Side-chain substitutions in a minibinder directed at MutS

The starting design was a 76-residue helical minibinder modelled against the DNA mismatch repair protein MutS from Acidobacteriota, possibly a single domain of it.

Target sequence: MTENNENAEVNEFEPIEIEITDTIDLHAFAPQDVKALVKIYLEEAYKKGFKMVRIIHGKGIGVQREIVKKILRETTFVKSFRTADELTGGGSGATIVYFDSDS

Starting binder sequence: EEEEEEEEKARKLLRMINSLRGEGQAAAIRKFLKQNPSKKFKRKVRKALKRNKSALIRLAMRNPELFSELMDFLRQ

The predicted pose of the binder on its target:
Amino acid sequence: MTENNENAEVNEFEPIEIEITDTIDLHAFAPQDVKALVKIYLEEAYKKGFKMVRIIHGKGIGVQREIVKKILRETTFVKSFRTADELTGGGSGATIVYFDSDS
Amino acid sequence: EEEEEEEEKARKLLRMINSLRGEGQAAAIRKFLKQNPSKKFKRKVRKALKRNKSALIRLAMRNPELFSELMDFLRQ
């Protein structure tokens, strides 16, 4: 049956994973969308085995940055986070996230 | 009856999102959202996205504009 996903469970699409990299750029998204994206990205990146990721939120007045930091403090598998350096890219417009290495 | 129809529509939307490759599929998704403005449909879509969070990330990475349109749709 080639129509396996019309009547089939939505779960059949879960093996088709997106190409998640160690960087996500959120600066183009509205603040309310940033909250949802960060939560999901962190879970998916952690599952993929990344030890470190970069979240680009922009330098502006810091609204997205504050949203990102709040979520990072609430996320149990996040070991630590810091502002990106100029050399590593982004400066105050990006946050570097280190995951718990136990997984 | 109504619950089952809206749930099937939400599953169809997720299938469309998972097969998104280009503008043709993006246009089809936009049309599908316009055809289904009910609050019941939106609630079923939210539930389906919670069960398939990777679909949301995939959409955001492939088509940020369509992602924003979907979020606006769900907030209405």

The binder lay against the target through its fourth and fifth helices. Binder L56, I57, A60, P64 and F67 covered a hydrophobic surface formed by target I20, F29, L37, I40 and Y41, while binder R58 rested on target I18. Two salt bridges flanked this patch, joining binder K53 to target E43 and binder R75 to target D33. All structures and binding outcomes here come from computation, and none was measured. Each mutant was built from the running best and compared with it.

1. N52→Y, S54→A and I57→V were together expected to enhance affinity. In helix 4, V57 kept isoleucine's contacts with target I20, I40 and Y41, and A54, a good helix former, lightly touched target I20 as well as E44. Loop position 52 made no steady contact before or after. These small differences did not identify the source of the gain. All three substitutions entered the running best.

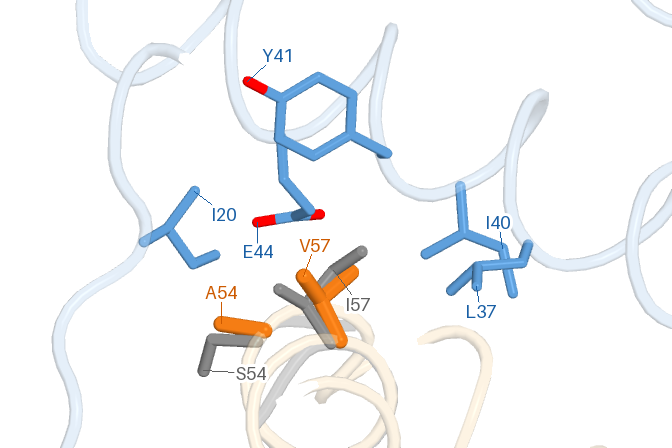
Binder I57→V and S54→A near target I20, I40, Y41 and E44, with old side chains gray, new ones orange and target residues blue. Only one of the repeated predictions is pictured each time, with dashes for its possible hydrogen bonds; the description keeps to bonds found in a majority of the models.

2. The mutant carrying V57→I, F67→Y and R75→K was far inferior by the score and was discarded. It could not be placed on the target with confidence. Isoleucine had already served at 57, so suspicion fell on helix 5: tyrosine added a hydroxyl where F67 met target F29, D33 and L37, and lysine offered target D33 fewer hydrogen-bond donors than arginine.

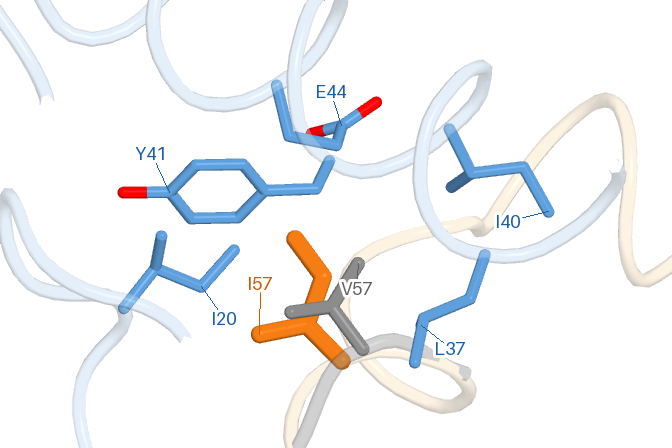
Binder V57→I beside target I20, I40 and Y41.

3. R21→S, M71→L and R75→I were expected to reduce affinity and were not kept. No reliable binding mode emerged. Binder R21 had made no steady contact from its loop, and M71 had only grazed target D33. The likeliest cost was at 75, since isoleucine cannot form a salt bridge with that aspartate.

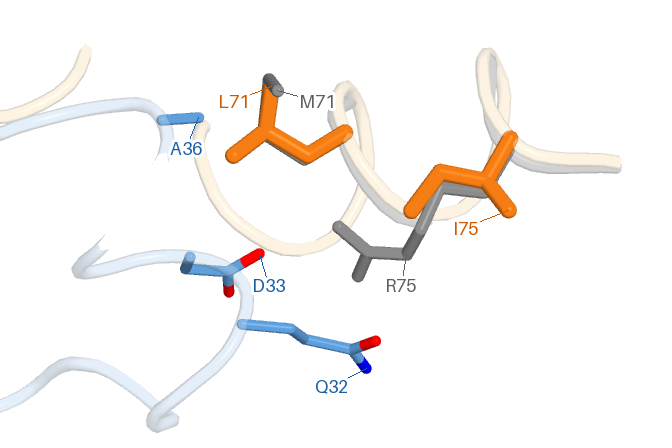
Binder M71→L and R75→I near target Q32 and D33.

4. With A60→E, F67→W and R75→K, the design was far inferior by the score, and its placement became uncertain. Binder A60 and F67 had shared the hydrophobic surface of target F29 and L37. Glutamate may have buried a charge there and tryptophan may have crowded the site, while the arginine facing target D33 was again replaced. None was retained.

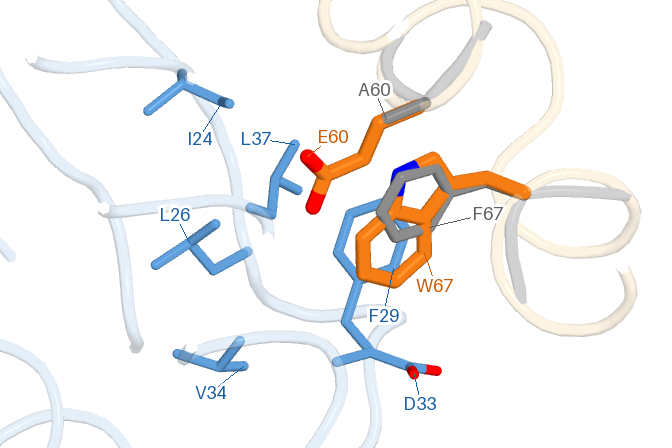
Binder F67→W and A60→E around target F29, D33 and L37.

5. K53→R, A54→M and A60→M were expected to reduce affinity greatly, leaving the running best unchanged. Arginine preserved the charge that binder K53 had presented to target E43, but both methionines added bulk to the contacting face of helix 4. Crowding, particularly against target F29 and L37, was plausible, although no dependable model was available to show it.

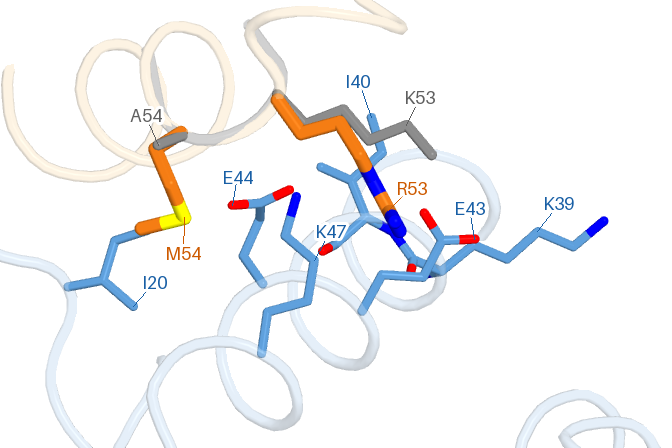
Binder K53→R and A54→M near target I40, E43 and E44.

6. Combining R21→Y, A54→N and P64→N gave a far inferior score, and the mutant was dropped. Its position on the target was unresolved. Binder P64 had laid its nonpolar ring against target A28 and F29 at the start of helix 5. Asparagine probably suited that surface poorly, and at 54 it was also a weaker helix former than alanine.

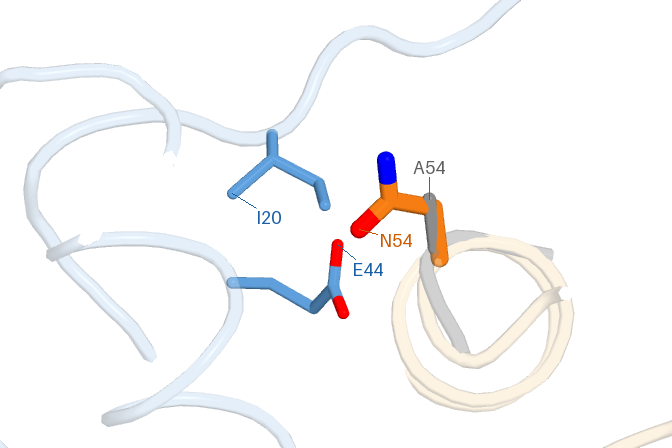
Binder A54→N beside target I20 and E44.

7. K53→R, V57→L and R75→H proved inferior by the score and were set aside. No convincing complex was predicted. Leucine remained hydrophobic but presented a different shape to target I20, I40 and Y41. Histidine, shorter than arginine and mostly uncharged, was unlikely to sustain the bridge to target D33, whereas R53 could in principle still pair with target E43.

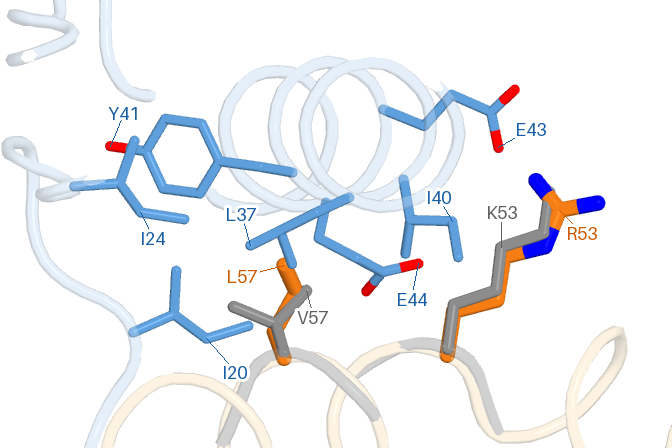
Binder V57→L and K53→R facing target I20, I40, Y41 and E43.

8. For R21→L, R58→Y and A60→Q, affinity was expected to fall sharply, so none was adopted. The binder had no well-defined placement. Tyrosine replaced a flexible chain lying on target I18 with a rigid ring. Glutamine, like the other larger residues tried at 60, may not have fitted where alanine met target F29 and L37.

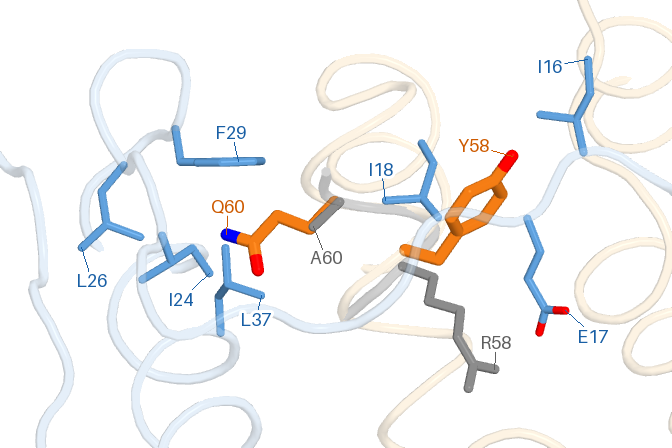
Binder R58→Y and A60→Q near target I18, F29 and L37.

9. The V57→D, P64→D and R75→Q mutant was far inferior by the score and was rejected. Its contacts could not be modelled reliably. Two carboxylates replaced side chains that had covered target I20, F29, I40 and Y41, and stripping water from such charges is costly. Glutamine also removed the positive partner of target D33.

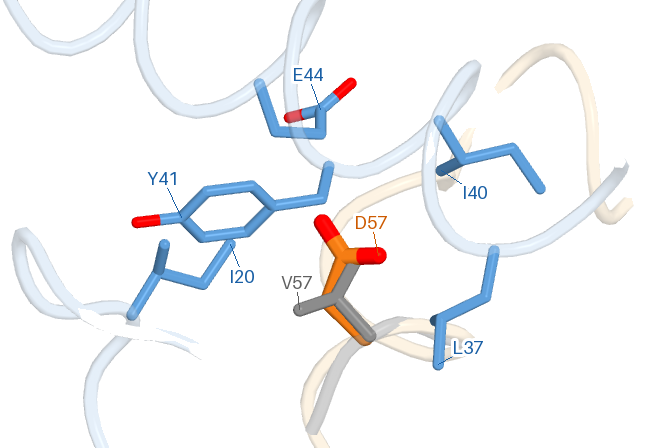
Binder V57→D among target I20, I40 and Y41.

10. A27→E, Q35→E and R58→Q left the score essentially unchanged, and the running best stood. The two helix 2 positions remained without steady target contacts. At binder position 58, packing on target I18 gave way to a hydrogen bond with the backbone of target E19, suggesting that arginine was dispensable there.

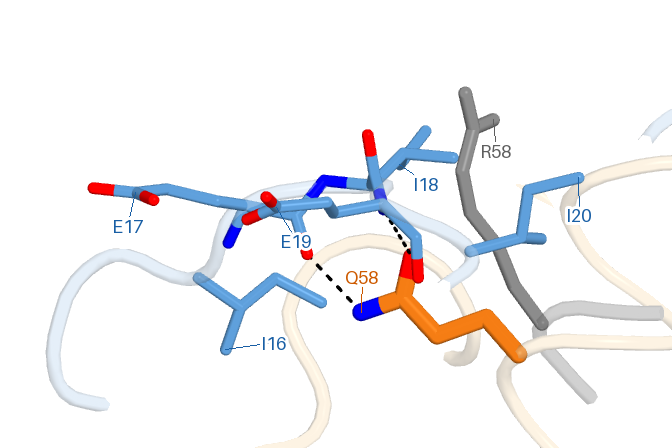
Binder R58→Q beside target I18 and E19.

11. L56→I, R58→N and R62→L were expected to lower affinity and were not carried forward. The predicted arrangement was unreliable. Binder L56 had only brushed target I40, but both arginines had packed on target I18, between the acidic E17 and E19. Losing both may have weakened this edge, and isoleucine and asparagine may have made helix 4 less stable.

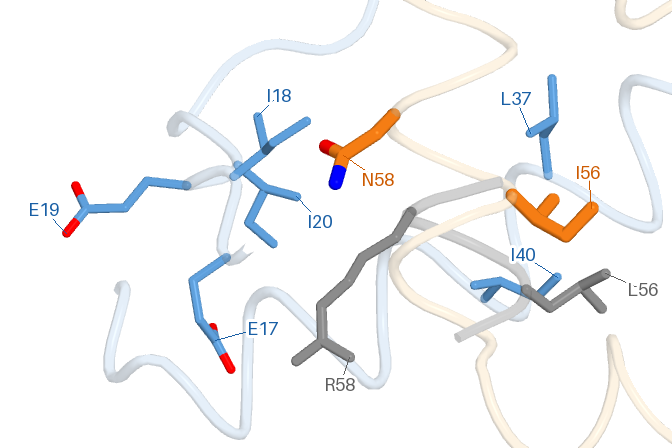
Binder R58→N and L56→I near target I18, E19 and I40.

12. A54→N, V57→H and R75→T produced a far inferior score and were abandoned. No trustworthy complex resulted. Histidine put a polar ring where binder V57 had nestled among target I20, I40 and Y41, and threonine was too short and uncharged to replace the bridge to target D33. Either could have been costly, as could the asparagine.

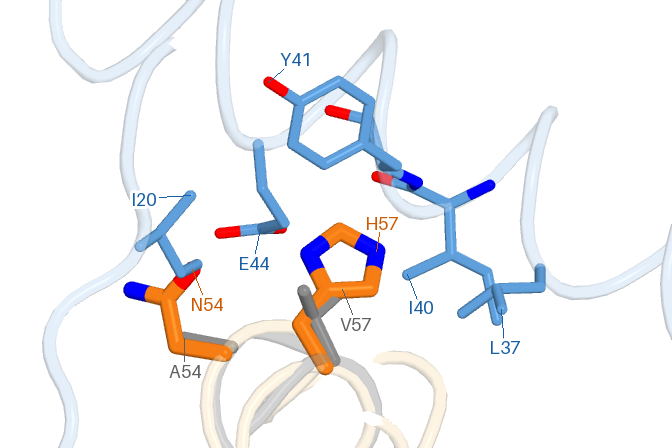
Binder V57→H and A54→N near target I20, I40, Y41 and E44.

13. A large reduction in affinity was expected from K53→E, M61→D and R75→L, and the running best was retained. The binding mode was uncertain. Both salt bridges lost their positive members, and binder E53 would have faced target E43 and E44 with a like charge. Aspartate also replaced a methionine that had packed on target I24 and Y41.

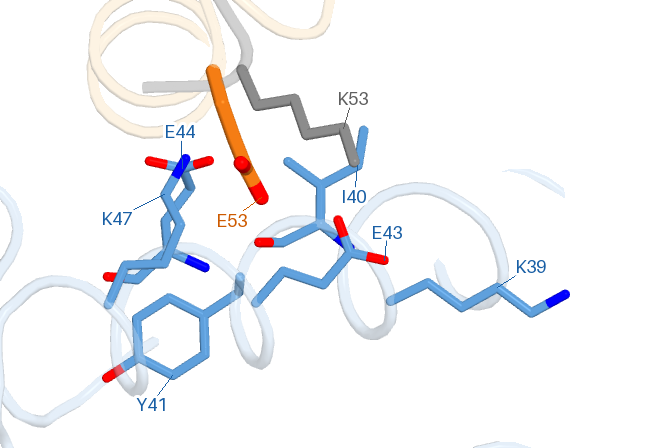
Binder K53→E facing target E43 and E44.

14. R21→E, R58→D and N63→D were far inferior by the score and went no further. The mutant found no dependable placement. Of these binder positions, only 58 had steadily touched the target, at I18. Since neutral glutamine had been tolerated there, the added negative charge may have been repelled by target E17 and E19.

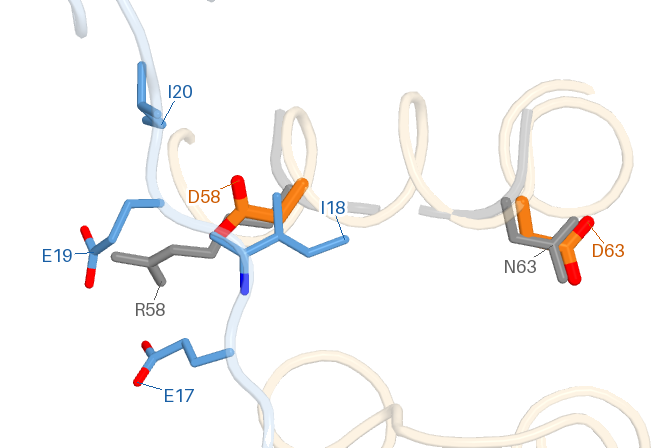
Binder R58→D and N63→D near target E17, I18 and E19.

15. R11→F, N18→Y and M61→Q were superior by the score and became part of the running best. Binder M61 had packed on target I24 and Y41; Q61 packed on target I20 and I24 and hydrogen-bonded to the T21 side chain and the T21 and T23 backbone. Its amide apparently satisfied polar groups that methionine could not. In helix 1, binder Y18 gained a contact with target I18, while F11 made no steady contact. Binder V57 also reached target E44. Credit could not be assigned to one substitution.

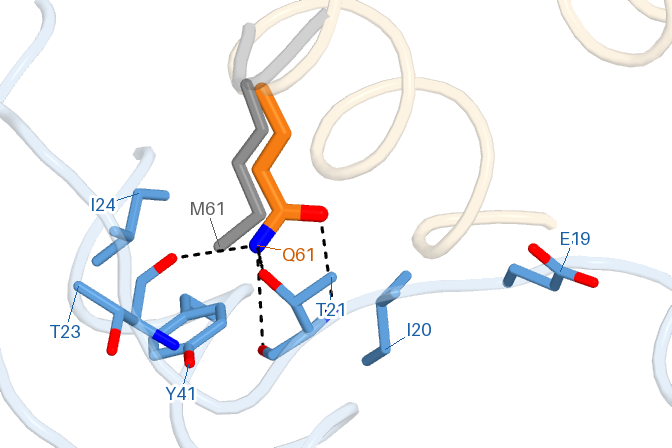
Binder M61→Q beside target I20, T21, T23 and I24.

16. Y18→L, S68→P and M71→D were expected to reduce affinity markedly and were discarded. No firm binding mode remained. Leucine removed the binder's ring from target I18. Proline, at a position that had just touched target F29, probably distorted helix 5, and aspartate put a negative charge where methionine had packed on target D33.

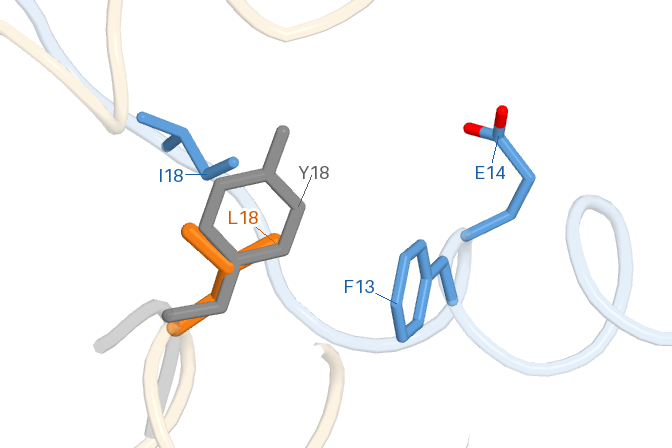
Binder Y18→L near target F13 and I18.

17. With E8→R, A55→Y and R58→A, affinity was expected to be greatly enhanced, and all three were carried forward. Binder A55 had made no steady contact, whereas Y55 packed on target I18 and hydrogen-bonded to the backbone of target I16. A58 still touched target I18 but lost arginine's contacts with target E19, including a backbone hydrogen bond; its small size may have made room for the tyrosine. Binder F11, L14 and Y52 now packed on target F13, extending the interface along the target's N-terminal loop. Binder R8 made no steady contact, and the individual contributions were not separated.

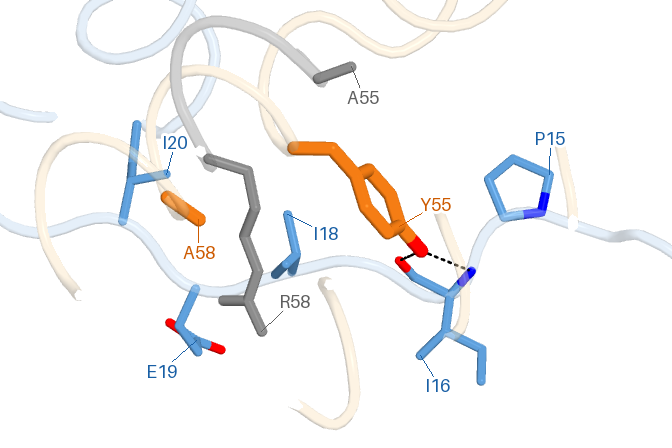
Binder R58→A and A55→Y alongside target I16, I18 and E19.

18. The S19→E, K44→A and Q61→N mutant was far inferior by the score and was not kept. Binder positions 19 and 44 had no steady contacts in either form. Asparagine, one methylene shorter than glutamine, lost all the packing and hydrogen bonds around target I20, T21, T23 and I24, suggesting that reach mattered at 61. Binder L14 and Y52 also left target F13, and V57 left target E44.

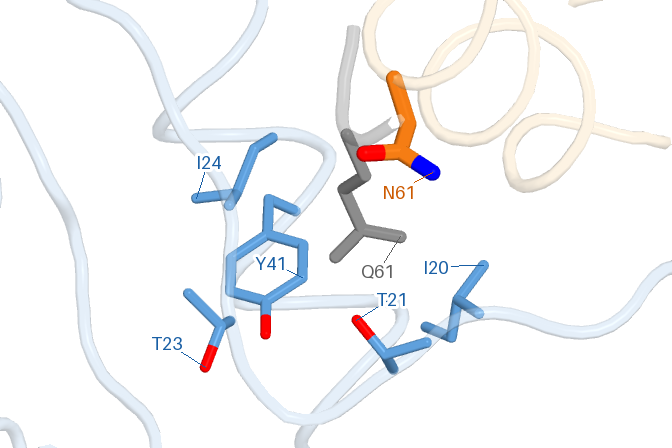
Binder Q61→N near target T21, T23 and I24.

19. Y52→N, A54→K and V57→L were expected to reduce affinity substantially and were rejected. Binder N52 lost tyrosine's packing on target F13 and P15. K54 formed a salt bridge with target E44 but lay close to the like-charged target K47, and L57 exchanged target I20 for I18. The binder shifted, its K53 losing the bridge to target E43 and its Y18 moving from target I18 to E14. One new salt bridge apparently could not offset these losses.

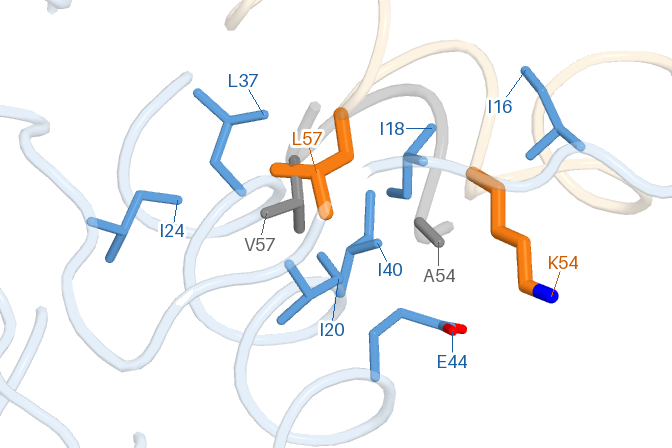
Binder V57→L and A54→K among target I16, I18, I40 and E44.

The best design overall was mutant 17, which accumulated the substitutions of mutants 1, 15 and 17. It was far superior to the start by the score, and its interface was predicted with confidence.

Final binder sequence: EEEEEEERKAFKLLRMIYSLRGEGQAAAIRKFLKQNPSKKFKRKVRKALKRYKAYLVALAQRNPELFSELMDFLRQ

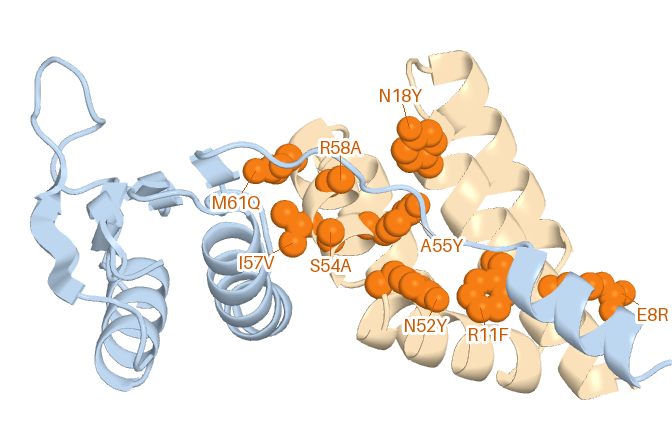
The final complex, with the target pale blue, the binder pale orange and side chains differing from the start shown as orange spheres.

The predictions favored a close-fitting nonpolar core, though substitutions were always tested in groups and single-position preferences remain inferences. This meant valine at binder position 57 against target I20, I40 and Y41, with A60, P64 and F67 covering target F29 and the first and last of these also meeting L37. Small residues suited binder positions 54 and 58. Binder K53 and R75 supplied positive charges for target E43 and D33, and every mutant that replaced either scored worse.

Beyond the core, the models favored glutamine at binder position 61, long enough to hydrogen-bond to target T21 and T23. They also favored aromatic cover for the target's N-terminal loop: binder F11 and Y52 on target F13, and binder Y18 and Y55 at target I16 and I18. They disfavored added bulk at binder positions 54 and 60, polar or charged groups on the hydrophobic patch, carboxylates facing the target's acidic residues, and proline in the middle of helix 5.